Nanobody design against a bacterial rhodanese-like domain

A phenylalanine, the second of an adjacent pair, stands out in a loop of the target, a bacterial rhodanese-like domain-containing protein. The helices near it carry a mixture of aliphatic and charged side chains, and the binder is a nanobody. All the structures here are computed predictions, and every outcome is a calculation on the modelled interface, not a measurement.

The target sequence is: MIFSLENEVKINIKEIDKIIDLRPKEEFERDVPFYKSLGIETINIDFFVAPKEVENFDKEKSYLVVCYTGMLSSIIVEVMESKGFKKVQSVEGGIGNLKKAIN

The starting nanobody is: QVQLVESGGGSVQAGGSLRLSCVASGDTFSIRYMGWFRQAPGKEREGVAALYIGVDSTYYADSVKGRFTVSLDNAKNTVYLQMNSLKPEDTALYYCAALLPPRSGSRPGGDNFYWGQGTQVTVSA

A model of the two together, with the target as the first chain:
């Protein structure tokens, strides 16, 4: 299923293997039911340690990186791409835009 | 709050070098990320190099790997970008950015992300 976002970013949720949420733990925990409704494995990684935490991730898998506005997630996408990740995307407009696209 | 001031930009011929400086002032003890971004005319802003303070990690865009080096002088609250073997493609406005951990109730990338005004780098063929 392909979702259209307000900023014309198209994301095919069924092709995403993992979601990486960069927000504080309490914000991530509030949205666990939302992520479960998508059926995609989600993990919460602090932005400041994310470059090290992702070093051992499977670089052939597909990742969606999410934050509040898309700014921090776009930084992490660039870092992951430089480390050899093949399919990494961020959500322009962050978690709010992702929720609008689903609901 | 944090203020960032870039300097060291200028004009140089291809193959030359420049060193950019970014001086941070204000609440600098809380800074956990300092990075360099650039924007060429008609292009989107892109990340160039960064330091993730506390985890001893650095990042370089593939286009600058091996040519640019980011470093930090804690005593002067200054991050540097040493740019060697410059190419015309490196011509851009270069920005320094800093990010602090969010305060309780605030959101990353909002109130805690700070930009300088930029310093111009021009590389002629």
């Amino acid at each position: 299923m392909i979702f259209s976002l307000e900023n014309e970013v198209k994301i095919n949720i069924k092709e995403i293997d993992k979601i990486i949420d960069l927000r504080p733990k309490e914000e991530f925990e509030r949205d666990v039911p939302f992520y479960k409704s998508l059926g995609i494995e989600t993990i919460n990684i602090d932005f400041f340690v994310a470059p090290k935490e992702v070093e051992n991730f499977d670089k052939e898998k597909s990742y969606l990186v999410v934050c509040y506005t898309g700014m921090l997630s776009s930084i992490i996408v660039e870092v992951m791409e430089s480390k050899g990740f093949k399919k990494v995307q961020s959500v322009e407009g962050g978690i709010g835009n992702l929720k609008k696209a689903i609901n | 709050q944090v203020q960032l001031v870039e300097s060291g930009g200028g004009s140089v011929q291809a193959g030359g070098s420049l060193r950019l400086s970014c001086v941070a002032s204000g609440d600098t003890f809380s800074i956990r990320y300092m990075g360099w971004f650039r924007q060429a005319p008609g292009k989107e802003r892109e990340g160039v190099a960064a330091l993730y303070i506390g985890v001893d990690s650095t990042y370089y865009a593939d286009s600058v790997k091996g040519r640019f080096t980011v470093s930090l002088d804690n005593a002067k609250n200054t991050v540097y970008l040493q740019m060697n073997s410059l190419k015309p493609e490196d011509t851009a406005l270069y920005y320094c950015a800093a990010l602090l951990p969010p305060r309780s109730g605030s959101r990353p990338g909002g109130d805690n992300f700070y930009w300088g005004q930029g310093t111009q780098v021009t590389v002629s063929a």

Numbering runs sequentially along each chain and follows no antibody scheme. Each mutant is made from the working design, meaning the best so far, and compared with it. At first that is the starting nanobody, which the calculation cannot place reliably on the target.

The first change is Arg32Asn in the binder's CDR1, where the arginine has no contacts we can trust. Predicted affinity is lower. The mutant has no dependable pose either, so the structures cannot say why a short amide does less well than a long, positive side chain. Arg32 stays.

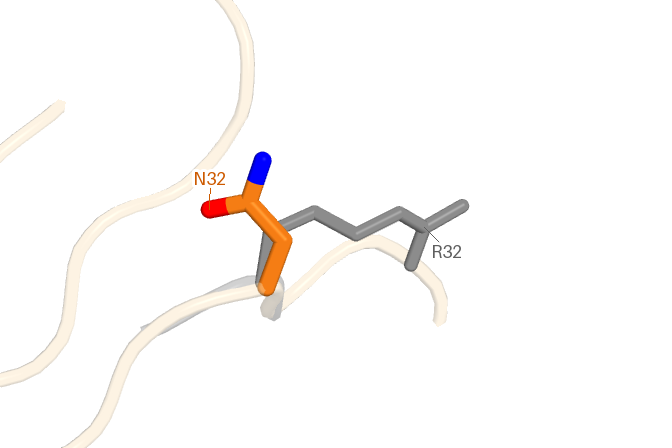
Arg32Asn, with the old side chain gray and the new one orange; target residues are blue in the close-ups, but none is near enough to draw here. Dashes in these pictures mark polar contacts in a single prediction; the text goes by what most predictions agree on, which may be fewer bonds.

In CDR2, Tyr52Leu replaces an aromatic ring, whose partners are likewise unknown, with a branched aliphatic group. The calculation disfavors it. Placement remains uncertain, leaving no contacts to explain the result, and the tyrosine is kept.

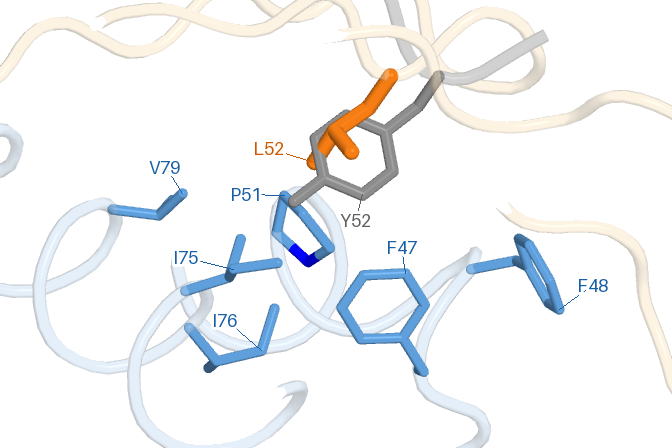
Tyr52Leu, with target residues Phe47, Phe48, Pro51, Ile75, Ile76 and Val79.

Phe113Gln puts a polar amide in CDR3 in place of a hydrophobic ring that has no assignable contacts. This is predicted to weaken binding. Losing nonpolar surface could be the cause, but that is a guess, since neither version docks convincingly.

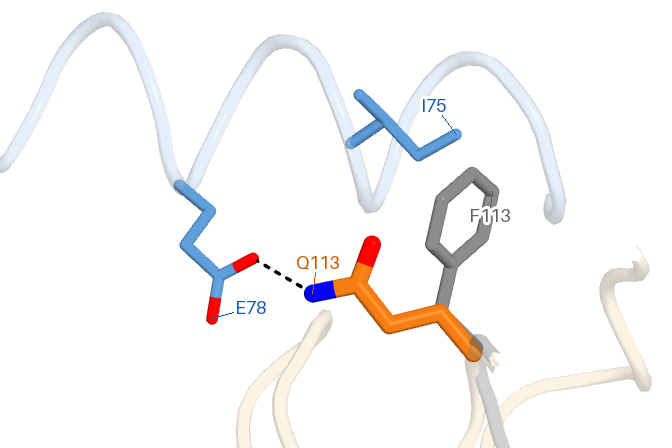
Phe113Gln, shown near Ile75 and Glu78 of the target.

Leu99Ile, near the start of CDR3, changes only where the side chain branches. The leucine's contacts are undefined. Predicted affinity is higher, and this mutant becomes the working design. The nanobody now takes a credible pose, with Ile99 against the target's Phe47, Phe48 and Leu72, a hydrophobic cluster suited to a nonpolar partner. The two isomers are the same size, so shape is the likely reason: isoleucine branches next to the backbone and carries less bulk at its far end.

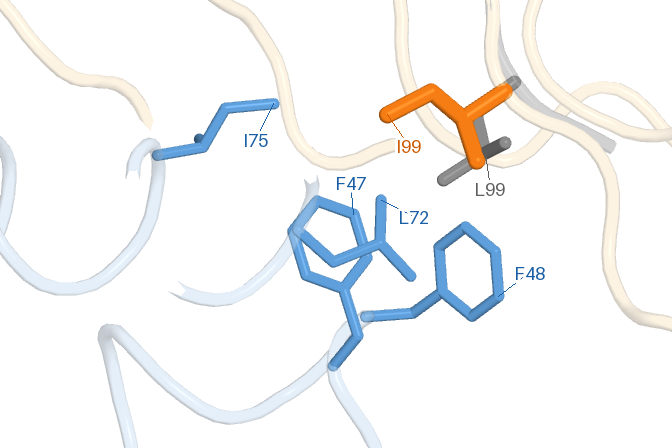
Leu99Ile among the target's Phe47, Phe48, Leu72 and Ile75.

At the same position, Ile99Phe offers an aromatic ring where the isoleucine meets target Phe47, Phe48 and Leu72. It is strongly disfavored by the calculation, and the pose becomes unreliable. Aromatic rings often pack well together, but they need room, and this one probably has too little. Ile99 is retained.

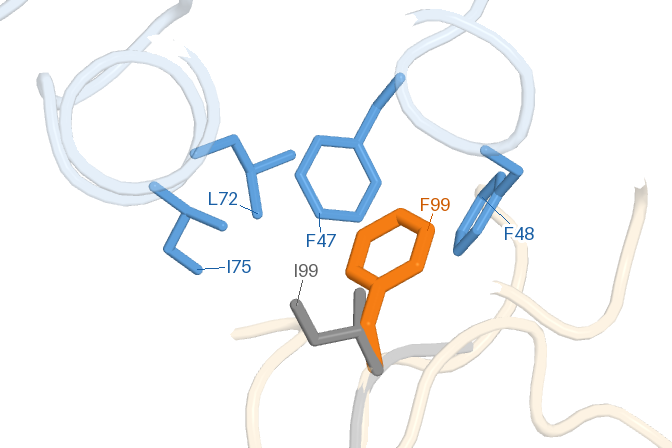
Ile99Phe, with Phe47, Phe48, Leu72 and Ile75 of the target.

Further along CDR3, Arg107 only grazes the target's Glu27, and Arg107Lys preserves its positive charge. Predicted affinity is far lower, with no trustworthy placement. So marginal a contact does not explain so large a loss. The guanidinium group may help organize the binder's own loop in a way that an amine cannot.

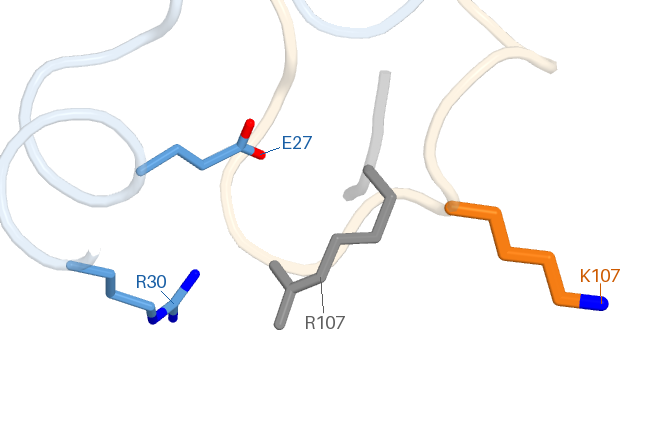
Arg107Lys beside target Glu27 and Arg30.

Tyr52Gly removes a side chain that, in the working design, lies against target Phe47, Phe48, Pro51 and Ile76. The change is predicted to weaken binding greatly, and the binder no longer docks in a definite way. Glycine presumably leaves that hydrophobic patch uncovered and loosens CDR2. Leucine also falls short in the starting design, which suggests that a broad ring matters more than nonpolar character alone.

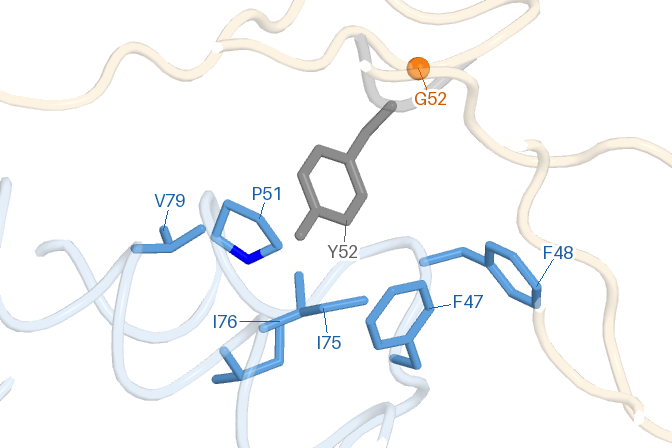
Tyr52Gly and the target's Phe47, Phe48, Pro51, Ile75, Ile76 and Val79.

Another CDR2 tyrosine, Tyr59, rests along a target helix at Glu78, Val79 and Ser82. Tyr59Thr keeps a hydroxyl on a much shorter side chain. The calculation disfavors this heavily and gives no secure pose. Threonine likely cannot span the stretch of helix that the ring covers.

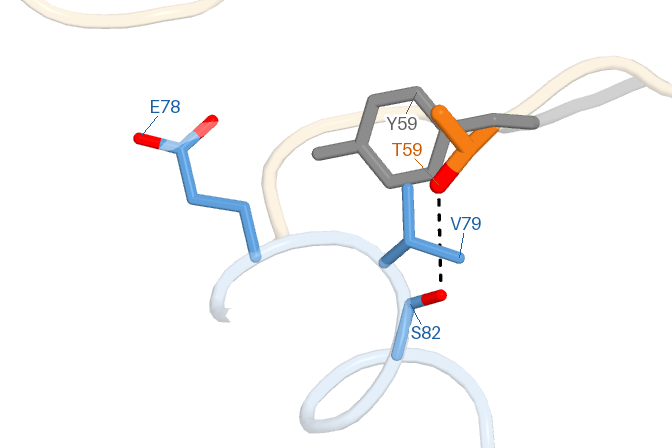
Tyr59Thr, with target Glu78, Val79 and Ser82.

Arg107Tyr exchanges the arginine at the fringe of target Glu27 for a neutral aromatic residue. Predicted affinity drops a long way, and the mutant's contacts cannot be assigned. Neither lysine's charge nor tyrosine's bulk substitutes here, pointing to something particular about arginine that its target contacts do not reveal.

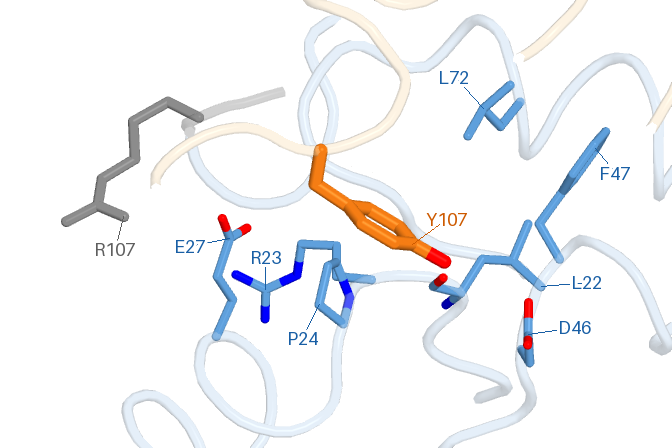
Arg107Tyr, with target residues including Arg23, Pro24, Glu27 and Phe47.

With Tyr59Leu, an aliphatic side chain replaces the ring lying on the target's Glu78, Val79 and Ser82. Binding is predicted to be much weaker, and the docking is again doubtful. Leucine could in principle suit the valine, but this helix face is partly polar. Taken with the threonine mutant, the result suggests a need for tyrosine's reach, flat face and perhaps its polar tip.

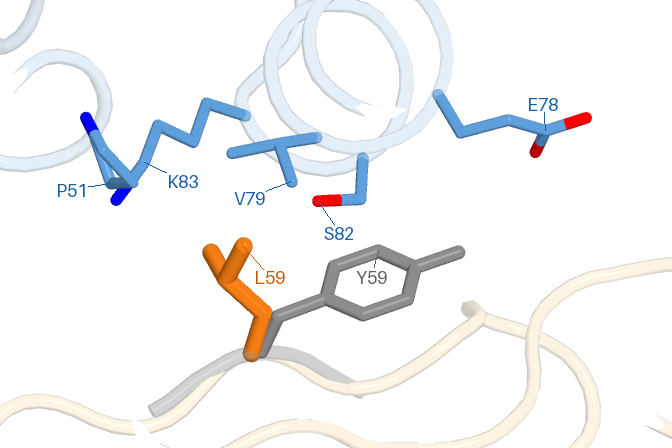
Tyr59Leu near Pro51, Glu78, Val79, Ser82 and Lys83 of the target.

In CDR1, Tyr33 touches target Phe47, Phe48 and Ile75, and Tyr33Met swaps it for a flexible thioether. This mutant has far lower predicted affinity and no settled pose. A rigid ring probably fits against the phenylalanine pair better than a slender chain, which must give up its freedom in order to pack.

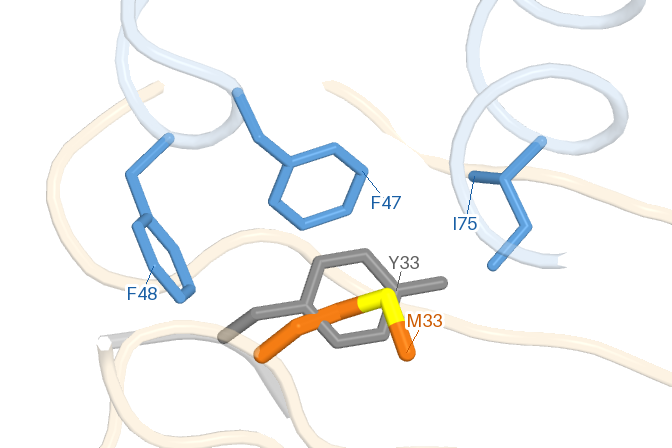
Tyr33Met, with the target's Phe47, Phe48 and Ile75.

Pro108Val alters a CDR3 proline that sits against target Glu27. The calculation strongly disfavors it and cannot position the binder with confidence. Valine is similar in size but branched next to the backbone, with different conformational preferences, so it may distort the loop in this design. The Glu27 contact alone offers little explanation.

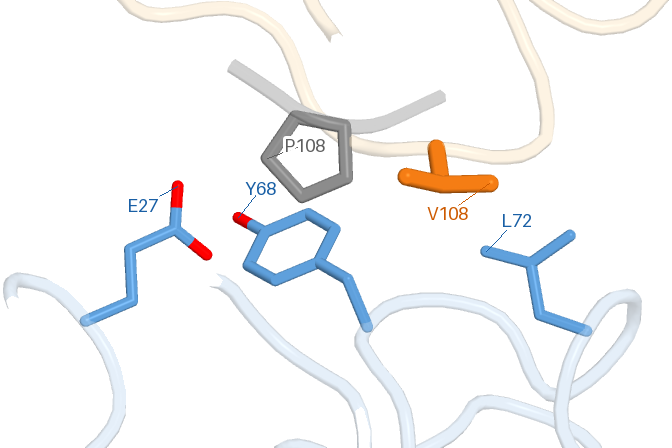
Pro108Val, shown with target Glu27, Tyr68 and Leu72.

Pro101, also in CDR3, leans on the target's Phe48, and Pro101Met puts a longer hydrophobic side chain there. It is predicted to weaken binding. No reliable contacts emerge, though methionine may be too long for the space beside the ring. The working design still carries only Leu99Ile.

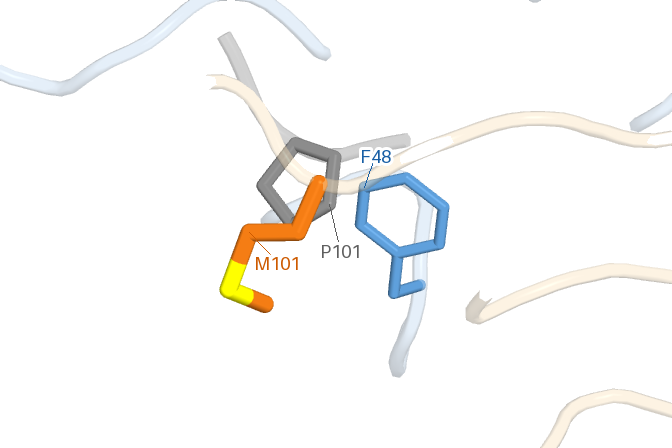
Pro101Met next to Phe48 of the target.

Tyr33Trp enlarges the aromatic group that meets target Phe47, Phe48 and Ile75. Predicted affinity is lower, and the pose is uncertain. The penalty is smaller than with methionine, consistent with a site that prefers a ring and fits one of tyrosine's size best.

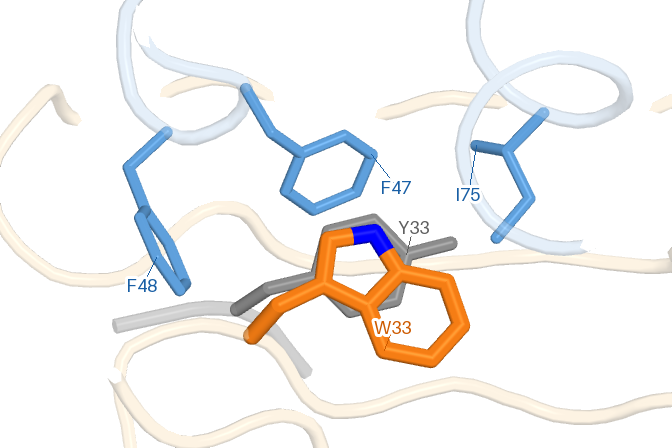
Tyr33Trp alongside target Phe47, Phe48 and Ile75.

Ile99Ala cuts back to a methyl group the side chain that contacts the target's Phe47, Phe48 and Leu72. The change is predicted to strengthen binding greatly and is carried forward. Ala99 touches only Phe48, but elsewhere in CDR3 the binder's Asp111 gains packing against target Thr69 and Leu72. The likely reading is that removing bulk lets the loop settle more closely on the target. That fits the whole series, in which alanine is preferred to isoleucine, and isoleucine to both leucine and phenylalanine. A residue can lose contacts of its own while the interface as a whole improves.

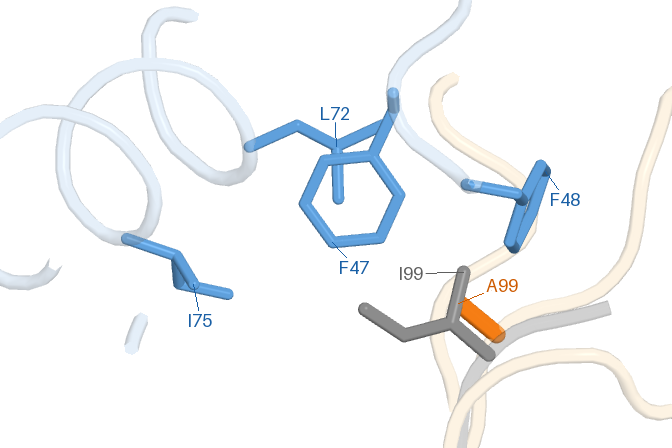
Ile99Ala, with target residues Phe47, Phe48, Leu72 and Ile75.

Ser57 in CDR2 just brushes target Pro51, and Ser57Tyr makes it a large aromatic residue. This is favored by the calculation and joins Ala99 in the working design. Tyr57 lies against the target's Pro51, Val79 and Lys83. It probably helps by covering surface that serine cannot reach, since proline, valine and the aliphatic stem of lysine are all good partners for a ring.

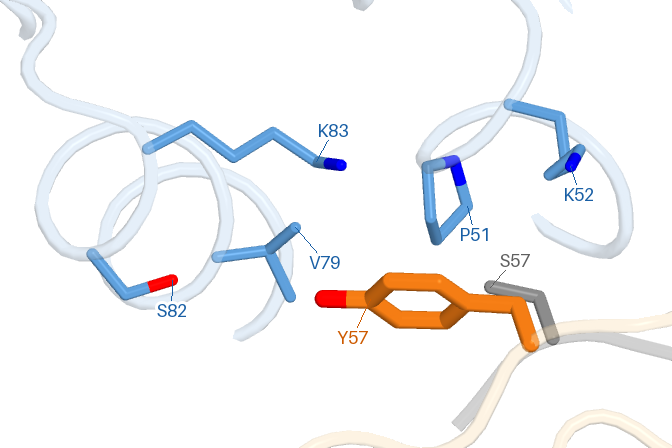
Ser57Tyr, with Pro51, Lys52, Val79, Ser82 and Lys83 of the target.

Pro101Ser replaces the proline on target Phe48 with a small polar residue. Predicted affinity is about the same, and the proline stays. Serine makes only glancing contact with Phe48, so close packing here seems dispensable. The contrast with methionine may reflect size, although that mutant comes from an earlier working design and the comparison is not clean.

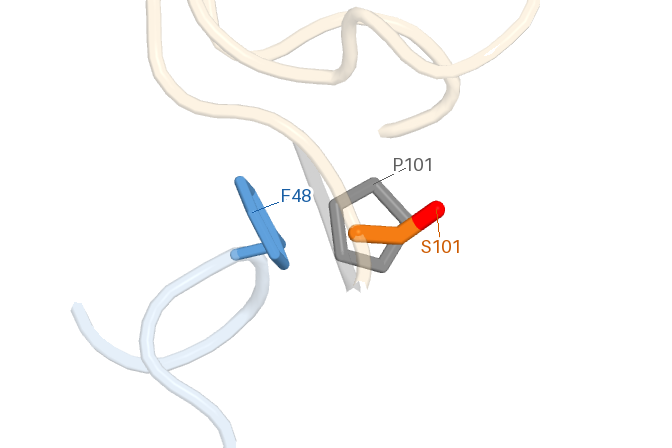
Pro101Ser and the target's Phe48.

Gly110Pro restricts the CDR3 backbone at a glycine that scarcely reaches target Tyr68. The calculation has no real preference, so the glycine is kept. Proline touches Tyr68 just as lightly, while the binder's neighboring Asp111 loses its hydrogen bonds to the backbone of target Tyr68 and Thr69. Either those bonds contribute little or a stiffer loop offsets their loss, and the contacts cannot tell us which.

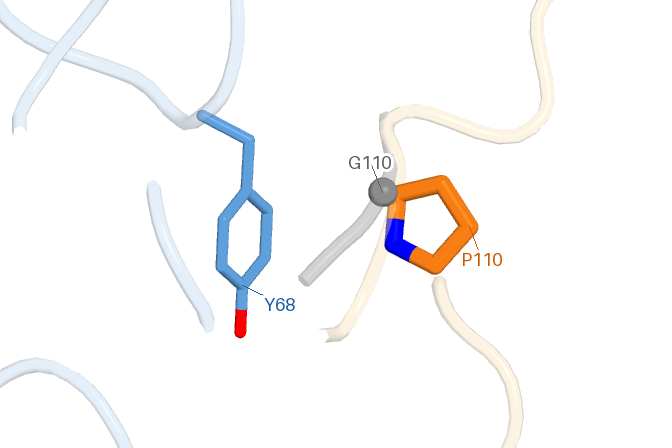
Gly110Pro beside target Tyr68.

Pro108Lys introduces a positive charge where the proline rests on the target's Glu27. Predicted binding is essentially unchanged, and the change is not adopted. The lysine forms no salt bridge or other lasting contact with the target, so neither the proline ring nor its packing appears essential in this design. The loss with valine could come from its branching, or from the Ile99 design being more easily unsettled.

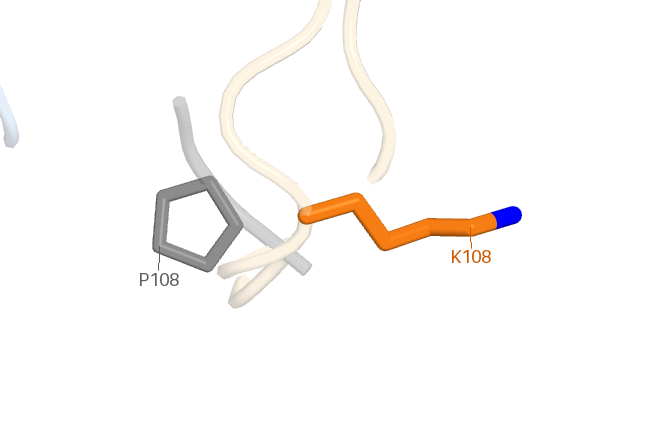
Pro108Lys, with no target residue close enough to be drawn.

The best design overall combines Ser57Tyr with alanine in place of the original Leu99. It has a confidently modelled interface and far higher predicted affinity than the start.

Its sequence is: QVQLVESGGGSVQAGGSLRLSCVASGDTFSIRYMGWFRQAPGKEREGVAALYIGVDYTYYADSVKGRFTVSLDNAKNTVYLQMNSLKPEDTALYYCAAALPPRSGSRPGGDNFYWGQGTQVTVSA

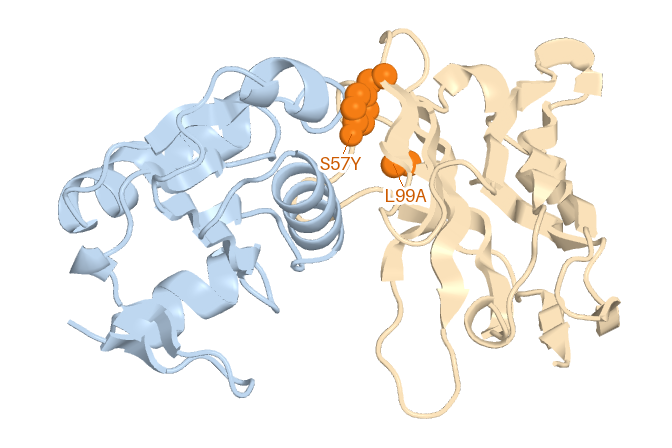
The whole final complex, with the target pale blue, the binder pale orange and the changed side chains, Tyr57 and Ala99, as orange spheres.

The predictions favor a binder that surrounds the target's Phe47 and Phe48 without crowding them. Tyrosines at binder positions 33 and 52 meet both rings, while Arg32, Ala99 and Pro101 gather around Phe48. Position 99 does best with a small side chain. Tyrosines at 57 and 59 extend the aromatic cover over target Val79 and its neighbors.

On the target's Met71, Leu72 and Ile75, the model places binder Phe113, which is preferred to glutamine in the starting design. Framework Phe37 and Trp115 share that patch, and binder Asp111 hydrogen-bonds to the target loop at Tyr68 and Thr69, though no mutant tests these three directly.

The calculation argues against bulk at binder position 99, methionine at 101, valine at 108, replacing the tyrosines at 33, 52 and 59, and giving up Arg32 or Arg107, even though the latter hardly meets the target. With Ala99 and Tyr57 in place, it tolerates serine at 101, lysine at 108 or proline at 110, without gain. Above all, it favors tyrosine-sized rings from CDR1 and CDR2, and a compact residue at the base of CDR3 that leaves room for the target's phenylalanines.